# Substitutions in a nanobody against S-adenosylmethionine decarboxylase

The target is S-adenosylmethionine decarboxylase from a Paracoccaceae bacterium.

Target sequence, possibly a single domain: MHSHILLKATLDASNPLLTNTVFGSSFLIEWIRMNGMNIIGKPVMHKFETQKDCVNKPGGISGIALLCESHVSIHTYPEIQTIYADMFSCKILDKEKNLSFIKRYEPKSMDFDLIFRN

Starting nanobody, numbered sequentially rather than by an antibody scheme: DVQLVESGGGLVNPGGSLRLSCAASGRISSDDVRGWFRQAPGKEREFVVAINWEDIVYDAVSLEGRFTISRDNAKNTVYLQINSLRPEDTAVYYCASGPRAESPLIWKAKYYDYWGQGTLVTVSS

Backbone model:
């Protein structure tokens, strides 16, 4: 059985998670560590400077981290102060523990779903 | 207890450079996060840069590479190298120290337990 967390959150416009790949990488690493999981290698991060990279993400970041049988990802949209993140895990994840972790980033609003998959 | 003392501030011309130092007296754990903030006249104190226990650098000021943090654990000192100084860099610069495990919000002043008194950097025209 696998767990899947789906997150959409809005942040303060000044929150560097929206635009800074080092903060994005730290977010992924810390989210993995708080669930007692081990990252394989380091996160792959990308910063979007203009429309030339991908459609409608100027200034945002994308990142993904691999785990043994799992992944964690983030995509940010600074113009709408929004992040989308997910965690797919071979572990049964604790909803309240993961909510508490996300709340440390002080989101203004949050849609958080935990789904169990066969 | 821990005391932090900044030095190296002063008056410089635009395009110049300064190196700020922050010496710690007392015990600082190698696990502490060390950071620099600045406060311009009439503005809120803002995050500049921090270095964590794994030597990962976090910056909120431009990715232009003008602000570089380093640490010397043997001297309990962190440094802030500021290059290509601009008038908008005029501010009082504060160093700070915070615990490893308190919060993922190292860009916020509330994360830090210990603060220096500040050193003034003035960039003239």
């Amino acid at each position: 059985m696998h767990s899947h967390i789906l997150l959409k959150a809005t942040l303060d416009a000044s929150n560097p998670l929206l635009t800074n790949t080092v903060f994005g990488s730290s977010f992924l690493i810390e989210w993995i560590r708080m669930n007692g999981m081990n990252i394989i290698g380091k996160p792959v991060m990308h910063k979007f400077e203009t429309q030339k990279d991908c459609v409608n993400k100027p200034g945002g970041i994308s990142g993904i981290a691999l785990l043994c049988e799992s992944h964690v990802s983030i995509h940010t949209y600074p113009e709408i102060q929004t992040i989308y993140a997910d965690m797919f895990s071979c572990k049964i994840l604790d909803k309240e523990k993961n909510l508490s972790f996300i709340k440390r980033y002080e989101p203004k609003s949050m849609d958080f779903d935990l789904i169990f998959r066969n | 207890d821990v005391q932090l003392v900044e030095s190296g501030g002063g008056l410089v011309n635009p395009g110049g450079s300064l190196r700020l130092s922050c010496a710690a007296s007392g015990r600082i754990s190698s696990d502490d996060v060390r950071g620099w903030f600045r406060q311009a006249p009439g503005k809120e104190r803002e995050f500049v840069v921090a270095i964590n226990w794994e030597d990962i650098v976090y910056d909120a000021v431009s990715l232009e590479g003008r602000f570089t943090i380093s640490r010397d654990n043997a001297k309990n000192t962190v440094y802030l190298q500021i290059n290509s100084l601009r008038p908008e860099d005029t501010a009082v610069y504060y160093c700070a120290s915070g615990p490893r495990a308190e919060s993922p919000l190292i860009w916020k002043a509330k994360y830090y337990d210990y603060w220096g008194q500040g050193t003034l950097v003035t960039v003239s025209s």

Every structure and every reported effect comes from a computed prediction, not from measurement.

## Design 1: Tyr58Met

The complex formed by the target and the binder bearing Tyr58Met is likely much looser than with the starting nanobody, which serves as the reference. In CDR2, Tyr58 lies against the target's helical residues Val22, Phe23 and Ser26 and hydrogen bonds to that serine. With methionine, the binder has no reliable placement on the target. A flexible chain without a ring or hydroxyl probably cannot supply the same combination of packing and polar contact. Tyr58 stays.

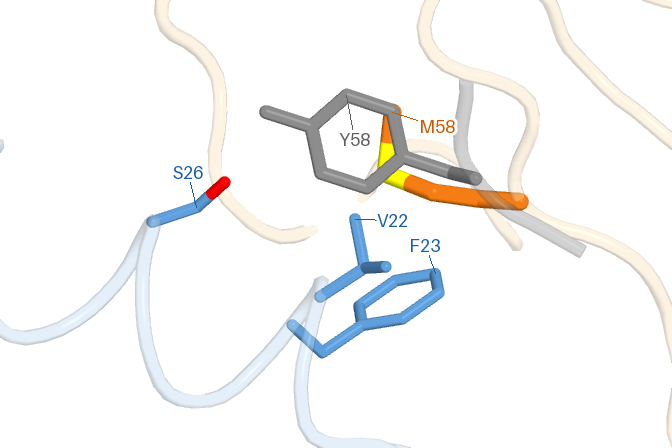
Tyr58Met is shown with the old side chain in gray, the new one in orange, and target Val22, Phe23 and Ser26 in blue. The close-ups each come from a single predicted structure, whose polar contacts are dashed; the text goes by what most predictions agree on, which may be fewer bonds.

## Design 2: Arg34Met, Trp53Gly and Val57Ile

With Arg34Met, Trp53Gly and Val57Ile together, predicted binding improves. Neither position 34 in CDR1 nor position 53 in CDR2 makes a consistent target contact before or after, and CDR2 position 57 only grazes target Val22 as either valine or isoleucine. The contacts do not explain the gain, and no single substitution can take the credit. All three carry forward into the new reference.

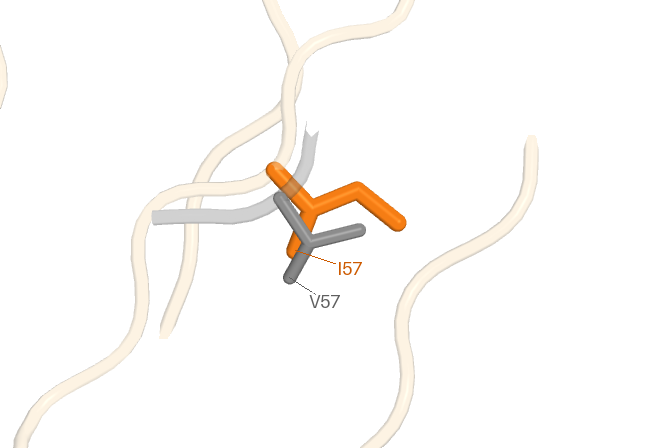
Val57Ile is shown with no target residue near enough to draw.

## Design 3: Tyr58Gly

What happens to predicted binding with Tyr58Gly is that it goes down. Glycine only brushes target Val22 and Phe23 and loses the tyrosine's hydrogen bond to Ser26. The surrounding interface rearranges: binder Phe47 meets target Phe23, binder Ile57 makes a backbone hydrogen bond to target Ser26, and binder Asp59 adds a hydrogen bond to target Asn20.

Meanwhile, the binder loses the salt bridge from Glu54 to target Arg33, a hydrogen bond from Ser103 to target Glu30, and the contact of Trp107 with target Ser14. The new contacts apparently fall short of replacing the tyrosine, and the reference stands.

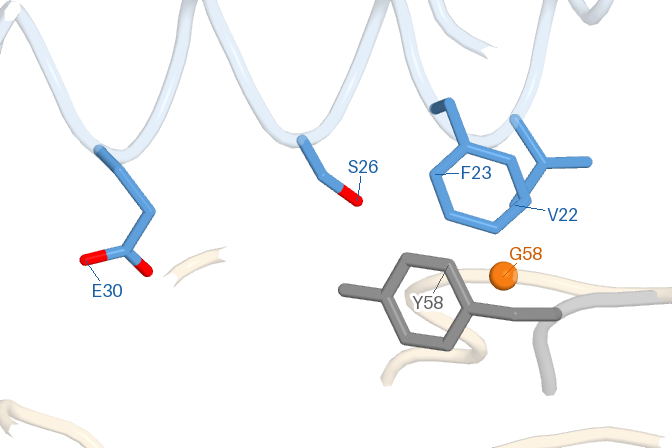
Tyr58Gly is shown beside target Val22, Phe23, Ser26 and Glu30.

## Design 4: Ile56Trp

The binder bearing Ile56Trp likely forms a far looser complex than the reference does. Ile56, in CDR2, makes only glancing contact with target Val22 and Ser26, whereas tryptophan rests against Ser25 and Ile29. Binder Phe47 gains contact with target Phe23, and binder Asp59 adds a hydrogen bond to target Asn20. In CDR3, Leu105 trades target Glu106 for Arg104.

Changes in another loop suggest that the bulky indole shifts how the binder sits, so added contact need not mean a better fit. Ile56 is retained.

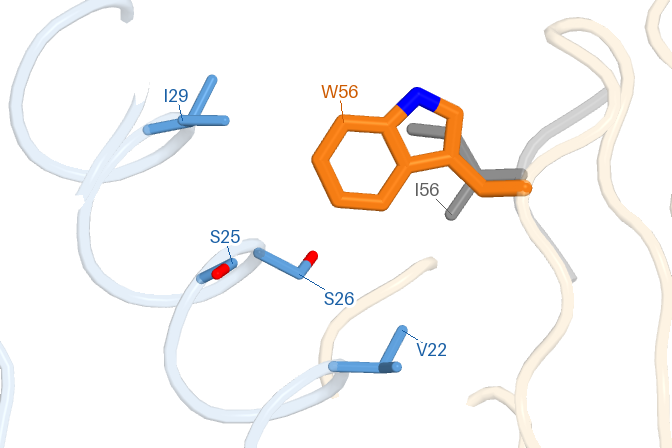
Ile56Trp is shown with target Val22, Ser25, Ser26 and Ile29.

## Design 5: Tyr58Glu

In the case of Tyr58Glu, predicted binding suffers severely. Tyrosine covers target Val22 and Phe23 and bonds to Ser26, but the glutamate variant yields no dependable bound arrangement. Glutamate can accept a hydrogen bond, yet burying its charge against valine and phenylalanine would probably be costly, on top of losing the ring. The reference is unchanged.

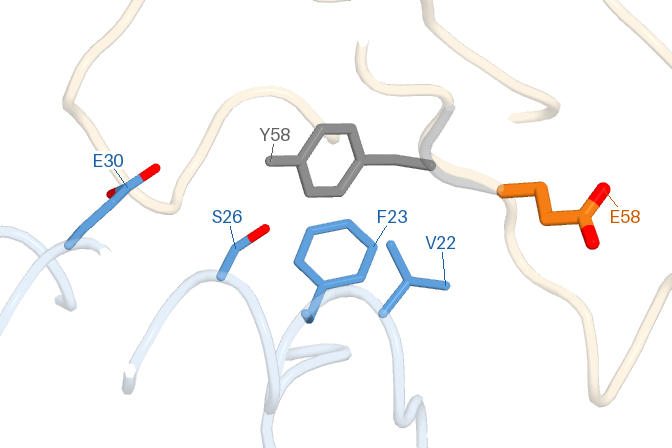
Tyr58Glu is laid onto the earlier design's pose, beside target Val22, Phe23, Ser26 and Glu30.

## Design 6: Pro104Val

With Pro104Val, predicted binding goes up sharply. At this CDR3 position, valine sits against target Arg104 and Tyr105 just as proline does. The differences lie elsewhere: binder Glu102 gains contact with target Glu30, binder Asp59 adds a hydrogen bond to target Asn20, and binder Leu105 leaves target Glu106.

Proline restricts the backbone, so one plausible reading is that valine lets the loop settle better while keeping a nonpolar contact. Pro104Val joins the reference.

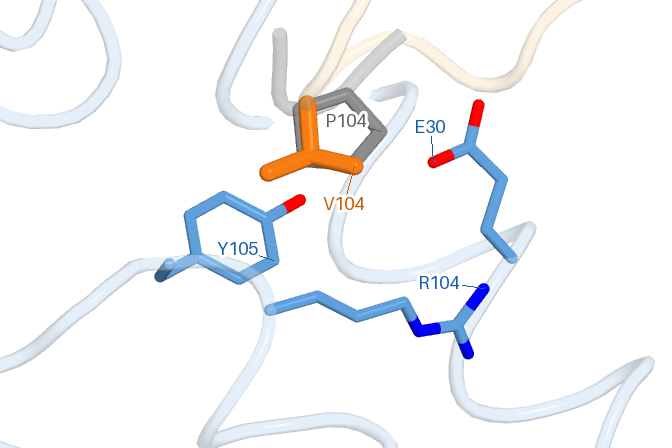
Pro104Val is shown with target Glu30, Arg104 and Tyr105.

## Design 7: Trp107Leu

The complex with the binder bearing Trp107Leu is likely much looser than with the reference. Trp107, in CDR3, spans the target's loop residues Ser14 and Asn15 and its helical residues Pro16 and Phe23. Leucine reaches only Pro16 and Phe23. Binder Ile106 also loses its hold on target Phe23, and binder Asp59 loses its backbone hydrogen bond to target Asn20.

Hydrophobic character alone seems insufficient here, since the broad indole covers more surface and may support neighboring contacts. Trp107 stays.

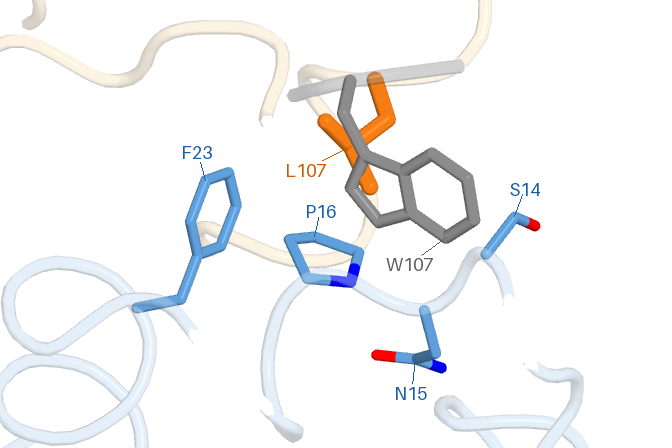
Trp107Leu is shown against target Ser14, Asn15, Pro16 and Phe23.

## Design 8: Ser103Tyr

As for Ser103Tyr, computed binding suffers heavily. Ser103, in CDR3, engages target Glu30 through both backbone and side-chain hydrogen bonding. Tyrosine gives this up and leans on target Arg104 instead. Binder Glu102 loses its salt bridge to that arginine, and binder Asp59 loses a hydrogen bond to target Asn20, although binder Lys110 gains a salt bridge to target Glu106.

Both residues have a hydroxyl, but serine holds it close to the backbone, which probably suits the spacing to target Glu30. The substitution is dropped.

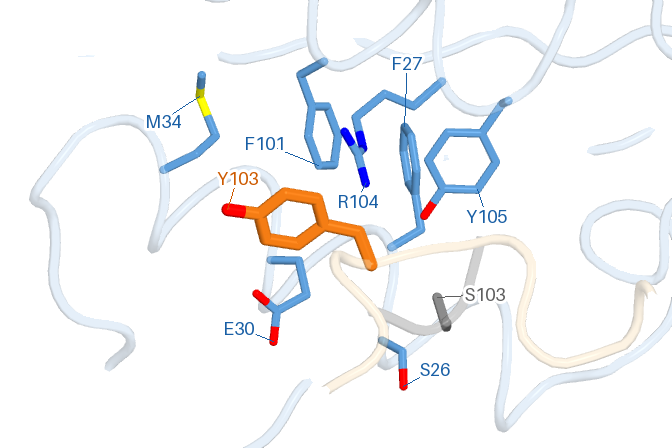
Ser103Tyr is shown among target Ser26, Phe27, Glu30, Met34, Phe101, Arg104 and Tyr105.

## Design 9: Tyr58Trp, Val104Ile and Trp107Pro

When Tyr58Trp, Val104Ile and Trp107Pro are combined, predicted binding goes down steeply. Binder Trp58 still covers target Val22 and Phe23 but no longer engages Ser26. Binder Ile104 keeps valine's contacts with target Arg104 and Tyr105. Binder Pro107 retains only target Phe23, releasing Ser14, Asn15 and Pro16, and binder Ile106 comes away from that phenylalanine.

A close approach of like charges, binder Glu102 and target Glu30, disappears without rescuing the design. The losses at positions 58 and 107 are plausible causes, though their effects cannot be separated. None of these substitutions is kept.

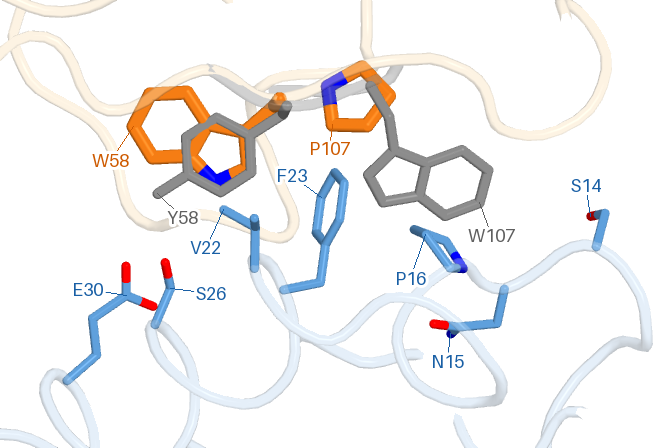
Tyr58Trp and Trp107Pro are shown with target Ser14, Asn15, Pro16, Val22, Phe23, Ser26 and Glu30.

## Design 10: Asp59Val, Glu102Arg and Ser103Asn

The binder bearing Asp59Val, Glu102Arg and Ser103Asn likely holds the target far more loosely than the reference does. In CDR2, Val59 keeps the backbone hydrogen bond to target Asn20 but lacks aspartate's side-chain bond. In CDR3, Arg102 turns an unfavorable charge pairing with target Glu30 into a salt bridge. However, it approaches the positive target Arg33 and exchanges the salt bridge to target Arg104 for a backbone hydrogen bond.

Binder Asn103 loses serine's bonding to target Glu30 and merely skims Arg104. Elsewhere, binder Leu105 meets target Arg104, while binder Lys110 and Tyr111 gain polar contacts with target Glu106. The lost hydrogen bonds and new repulsion may outweigh these gains, but no substitution can be singled out. The reference stands.

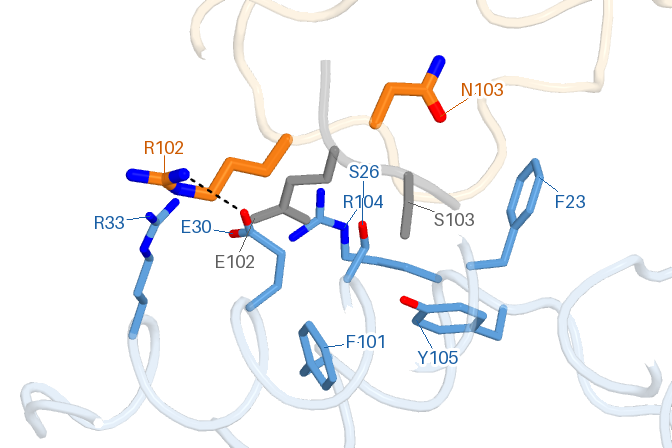
Glu102Arg and Ser103Asn are shown with target Phe23, Ser26, Glu30, Arg33, Phe101, Arg104 and Tyr105.

## Design 11: Val104Trp

With Val104Trp, predicted binding is essentially unaffected. Tryptophan lies against target Arg104 and Tyr105, the same partners as valine. The position appears to have room for a large side chain without rewarding it, which fits the idea that the earlier gain comes from replacing proline. Val104 remains in the reference.

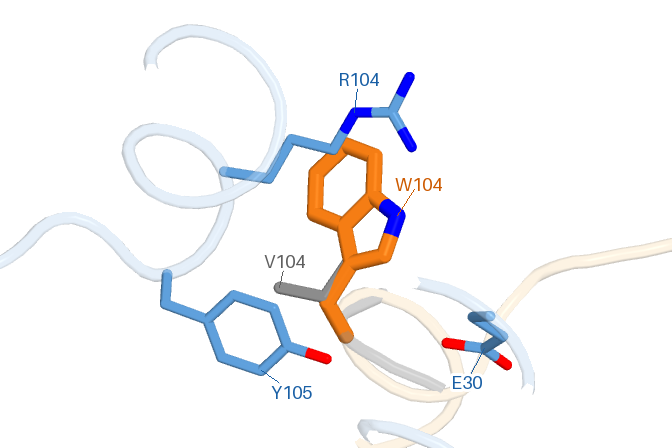
Val104Trp is shown beside target Glu30, Arg104 and Tyr105.

## Design 12: Ile56Leu, Ile57Leu and Lys108Leu

What happens to modelled binding with Ile56Leu, Ile57Leu and Lys108Leu is that it falls. Binder Leu56 makes fuller contact with target Val22 than isoleucine does, while position 57 still only grazes it. In CDR3, Lys108 forms a salt bridge with the target's loop residue Glu106, whereas leucine finds no lasting partner. Losing that charge pair is the most evident explanation, although this design does not isolate it. All three are set aside.

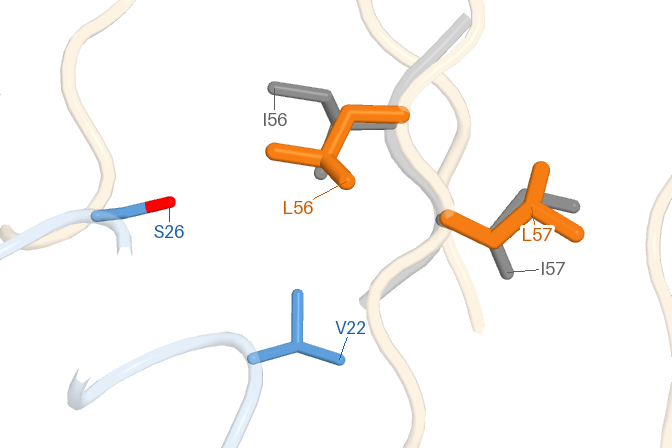
Ile56Leu and Ile57Leu are shown with target Val22 and Ser26.

## Design 13: Tyr58Asn

The complex formed with the binder bearing Tyr58Asn is likely far looser than with the reference. No trustworthy binding geometry emerges. Asparagine can form hydrogen bonds, but it is probably too short and polar to cover target Val22 and Phe23 while reaching Ser26 as tyrosine does. The contacts leave open why glycine is less damaging than asparagine, glutamate or methionine. Tyr58 is kept.

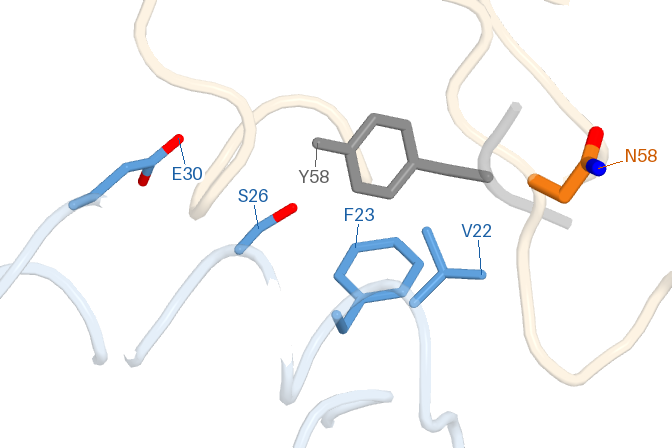
Tyr58Asn is shown near target Val22, Phe23, Ser26 and Glu30.

## Design 14: Lys108Asp

On the matter of Lys108Asp, predicted binding suffers greatly. The lysine pairs with target Glu106, and with aspartate in its place the binder cannot be positioned with confidence. Reversing the charge presumably replaces attraction with repulsion. This would also fit the milder loss in the design containing neutral Leu108, although other substitutions accompany that one. Lys108 stays.

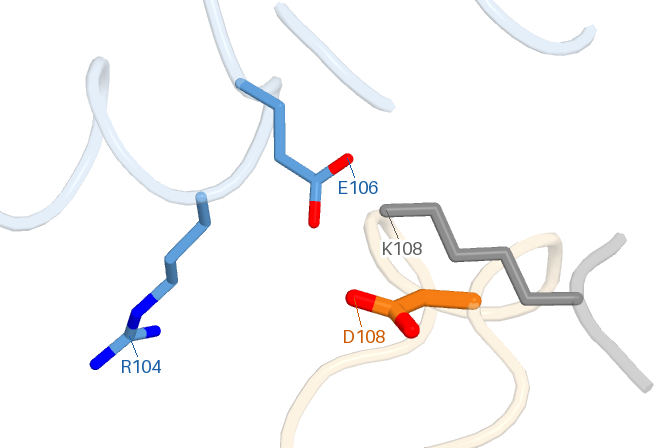
Lys108Asp is shown with target Arg104 and Glu106.

## Design 15: Asp59Thr, Ser103Trp and Val104Met

With Asp59Thr, Ser103Trp and Val104Met, expected binding goes down a long way. In the reference, these positions hydrogen bond to target Asn20, hydrogen bond to target Glu30, and rest on target Arg104 and Tyr105, respectively. The variant's placement is too uncertain to assign new contacts. Bulk at position 103 is a reasonable suspect given Ser103Tyr, but the other substitutions may contribute. None carries forward.

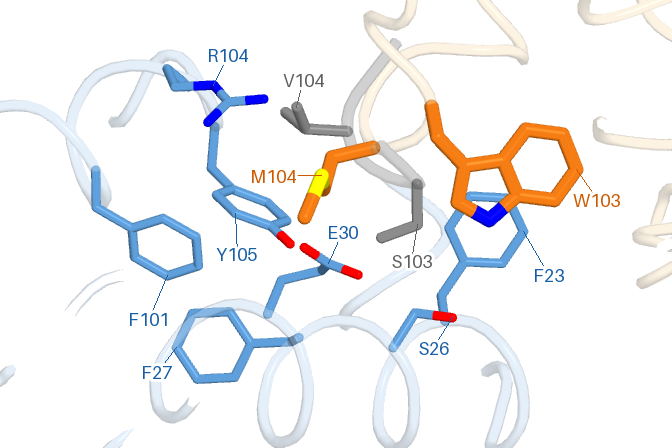
Val104Met and Ser103Trp are shown among target Phe23, Ser26, Phe27, Glu30, Phe101, Arg104 and Tyr105.

## Design 16: Leu105Tyr

The complex formed by the target and the binder bearing Leu105Tyr is likely tighter than with the reference. Leu105, in CDR3, has no consistent target contact in the reference, whereas tyrosine settles against target Arg104. Aromatic rings pair well with arginine's flat charged group and aliphatic stem, so the substitution plausibly puts an idle position to use. Leu105Tyr is carried forward.

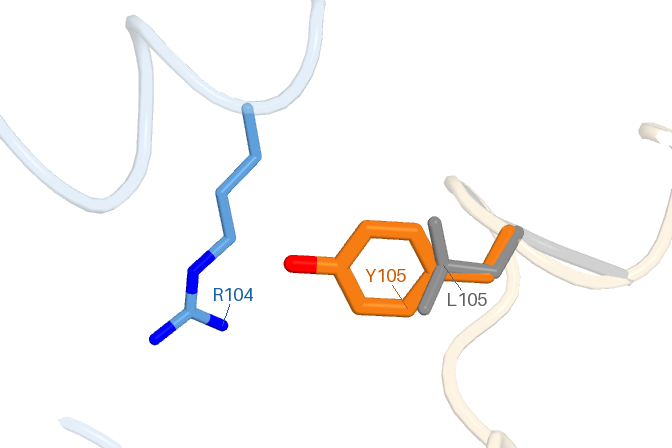
Leu105Tyr on the binder is shown beside target Arg104.

## Arg34Met, Trp53Gly, Val57Ile, Pro104Val and Leu105Tyr together

Design 16 is the best overall. It carries these five substitutions and is predicted to bind far better than the starting nanobody, with a confidently modelled interface.

Final sequence: DVQLVESGGGLVNPGGSLRLSCAASGRISSDDVMGWFRQAPGKEREFVVAINGEDIIYDAVSLEGRFTISRDNAKNTVYLQINSLRPEDTAVYYCASGPRAESVYIWKAKYYDYWGQGTLVTVSS

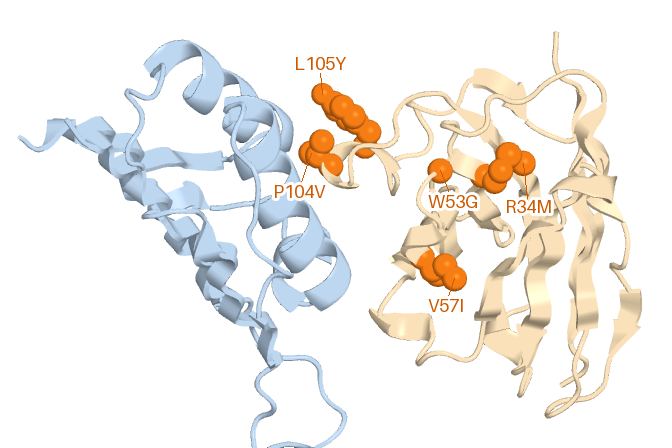
The whole final complex is shown with the target in pale blue, the binder in pale orange, and the side chains that differ from the start as orange spheres.

## What this target wants from a binder

The predictions favor aromatic coverage around target Phe23. Binder Tyr58 covers target Val22 and Phe23 while bonding to Ser26, and binder Trp107 extends from target Phe23 across Ser14, Asn15 and Pro16. Every design replacing either residue fares worse. Binder Ile106 adds nonpolar contact with the same phenylalanine, while binder Asp59 and framework Val61 meet target Asn20 through a backbone hydrogen bond and packing, respectively.

Along the rest of CDR3, they favor a small hydrogen-bonding Ser103 facing target Glu30 and a positive Lys108 facing target Glu106. Against target Arg104 and Tyr105, binder position 104 does better with valine than proline, and tryptophan serves about as well as valine. Target Arg104 also takes an aromatic contact from binder Tyr105 and a salt bridge from binder Glu102. Binder Met34, Gly53 and Ile57 are favored as a group, for reasons the contacts do not reveal.

The predictions argue against replacing the binder's Tyr58, shrinking Trp107, placing a bulky aromatic at position 56 or 103, or putting a negative charge at position 108. They favor adding contact where a position is idle and the established packing, hydrogen bonds and salt bridges can largely be preserved.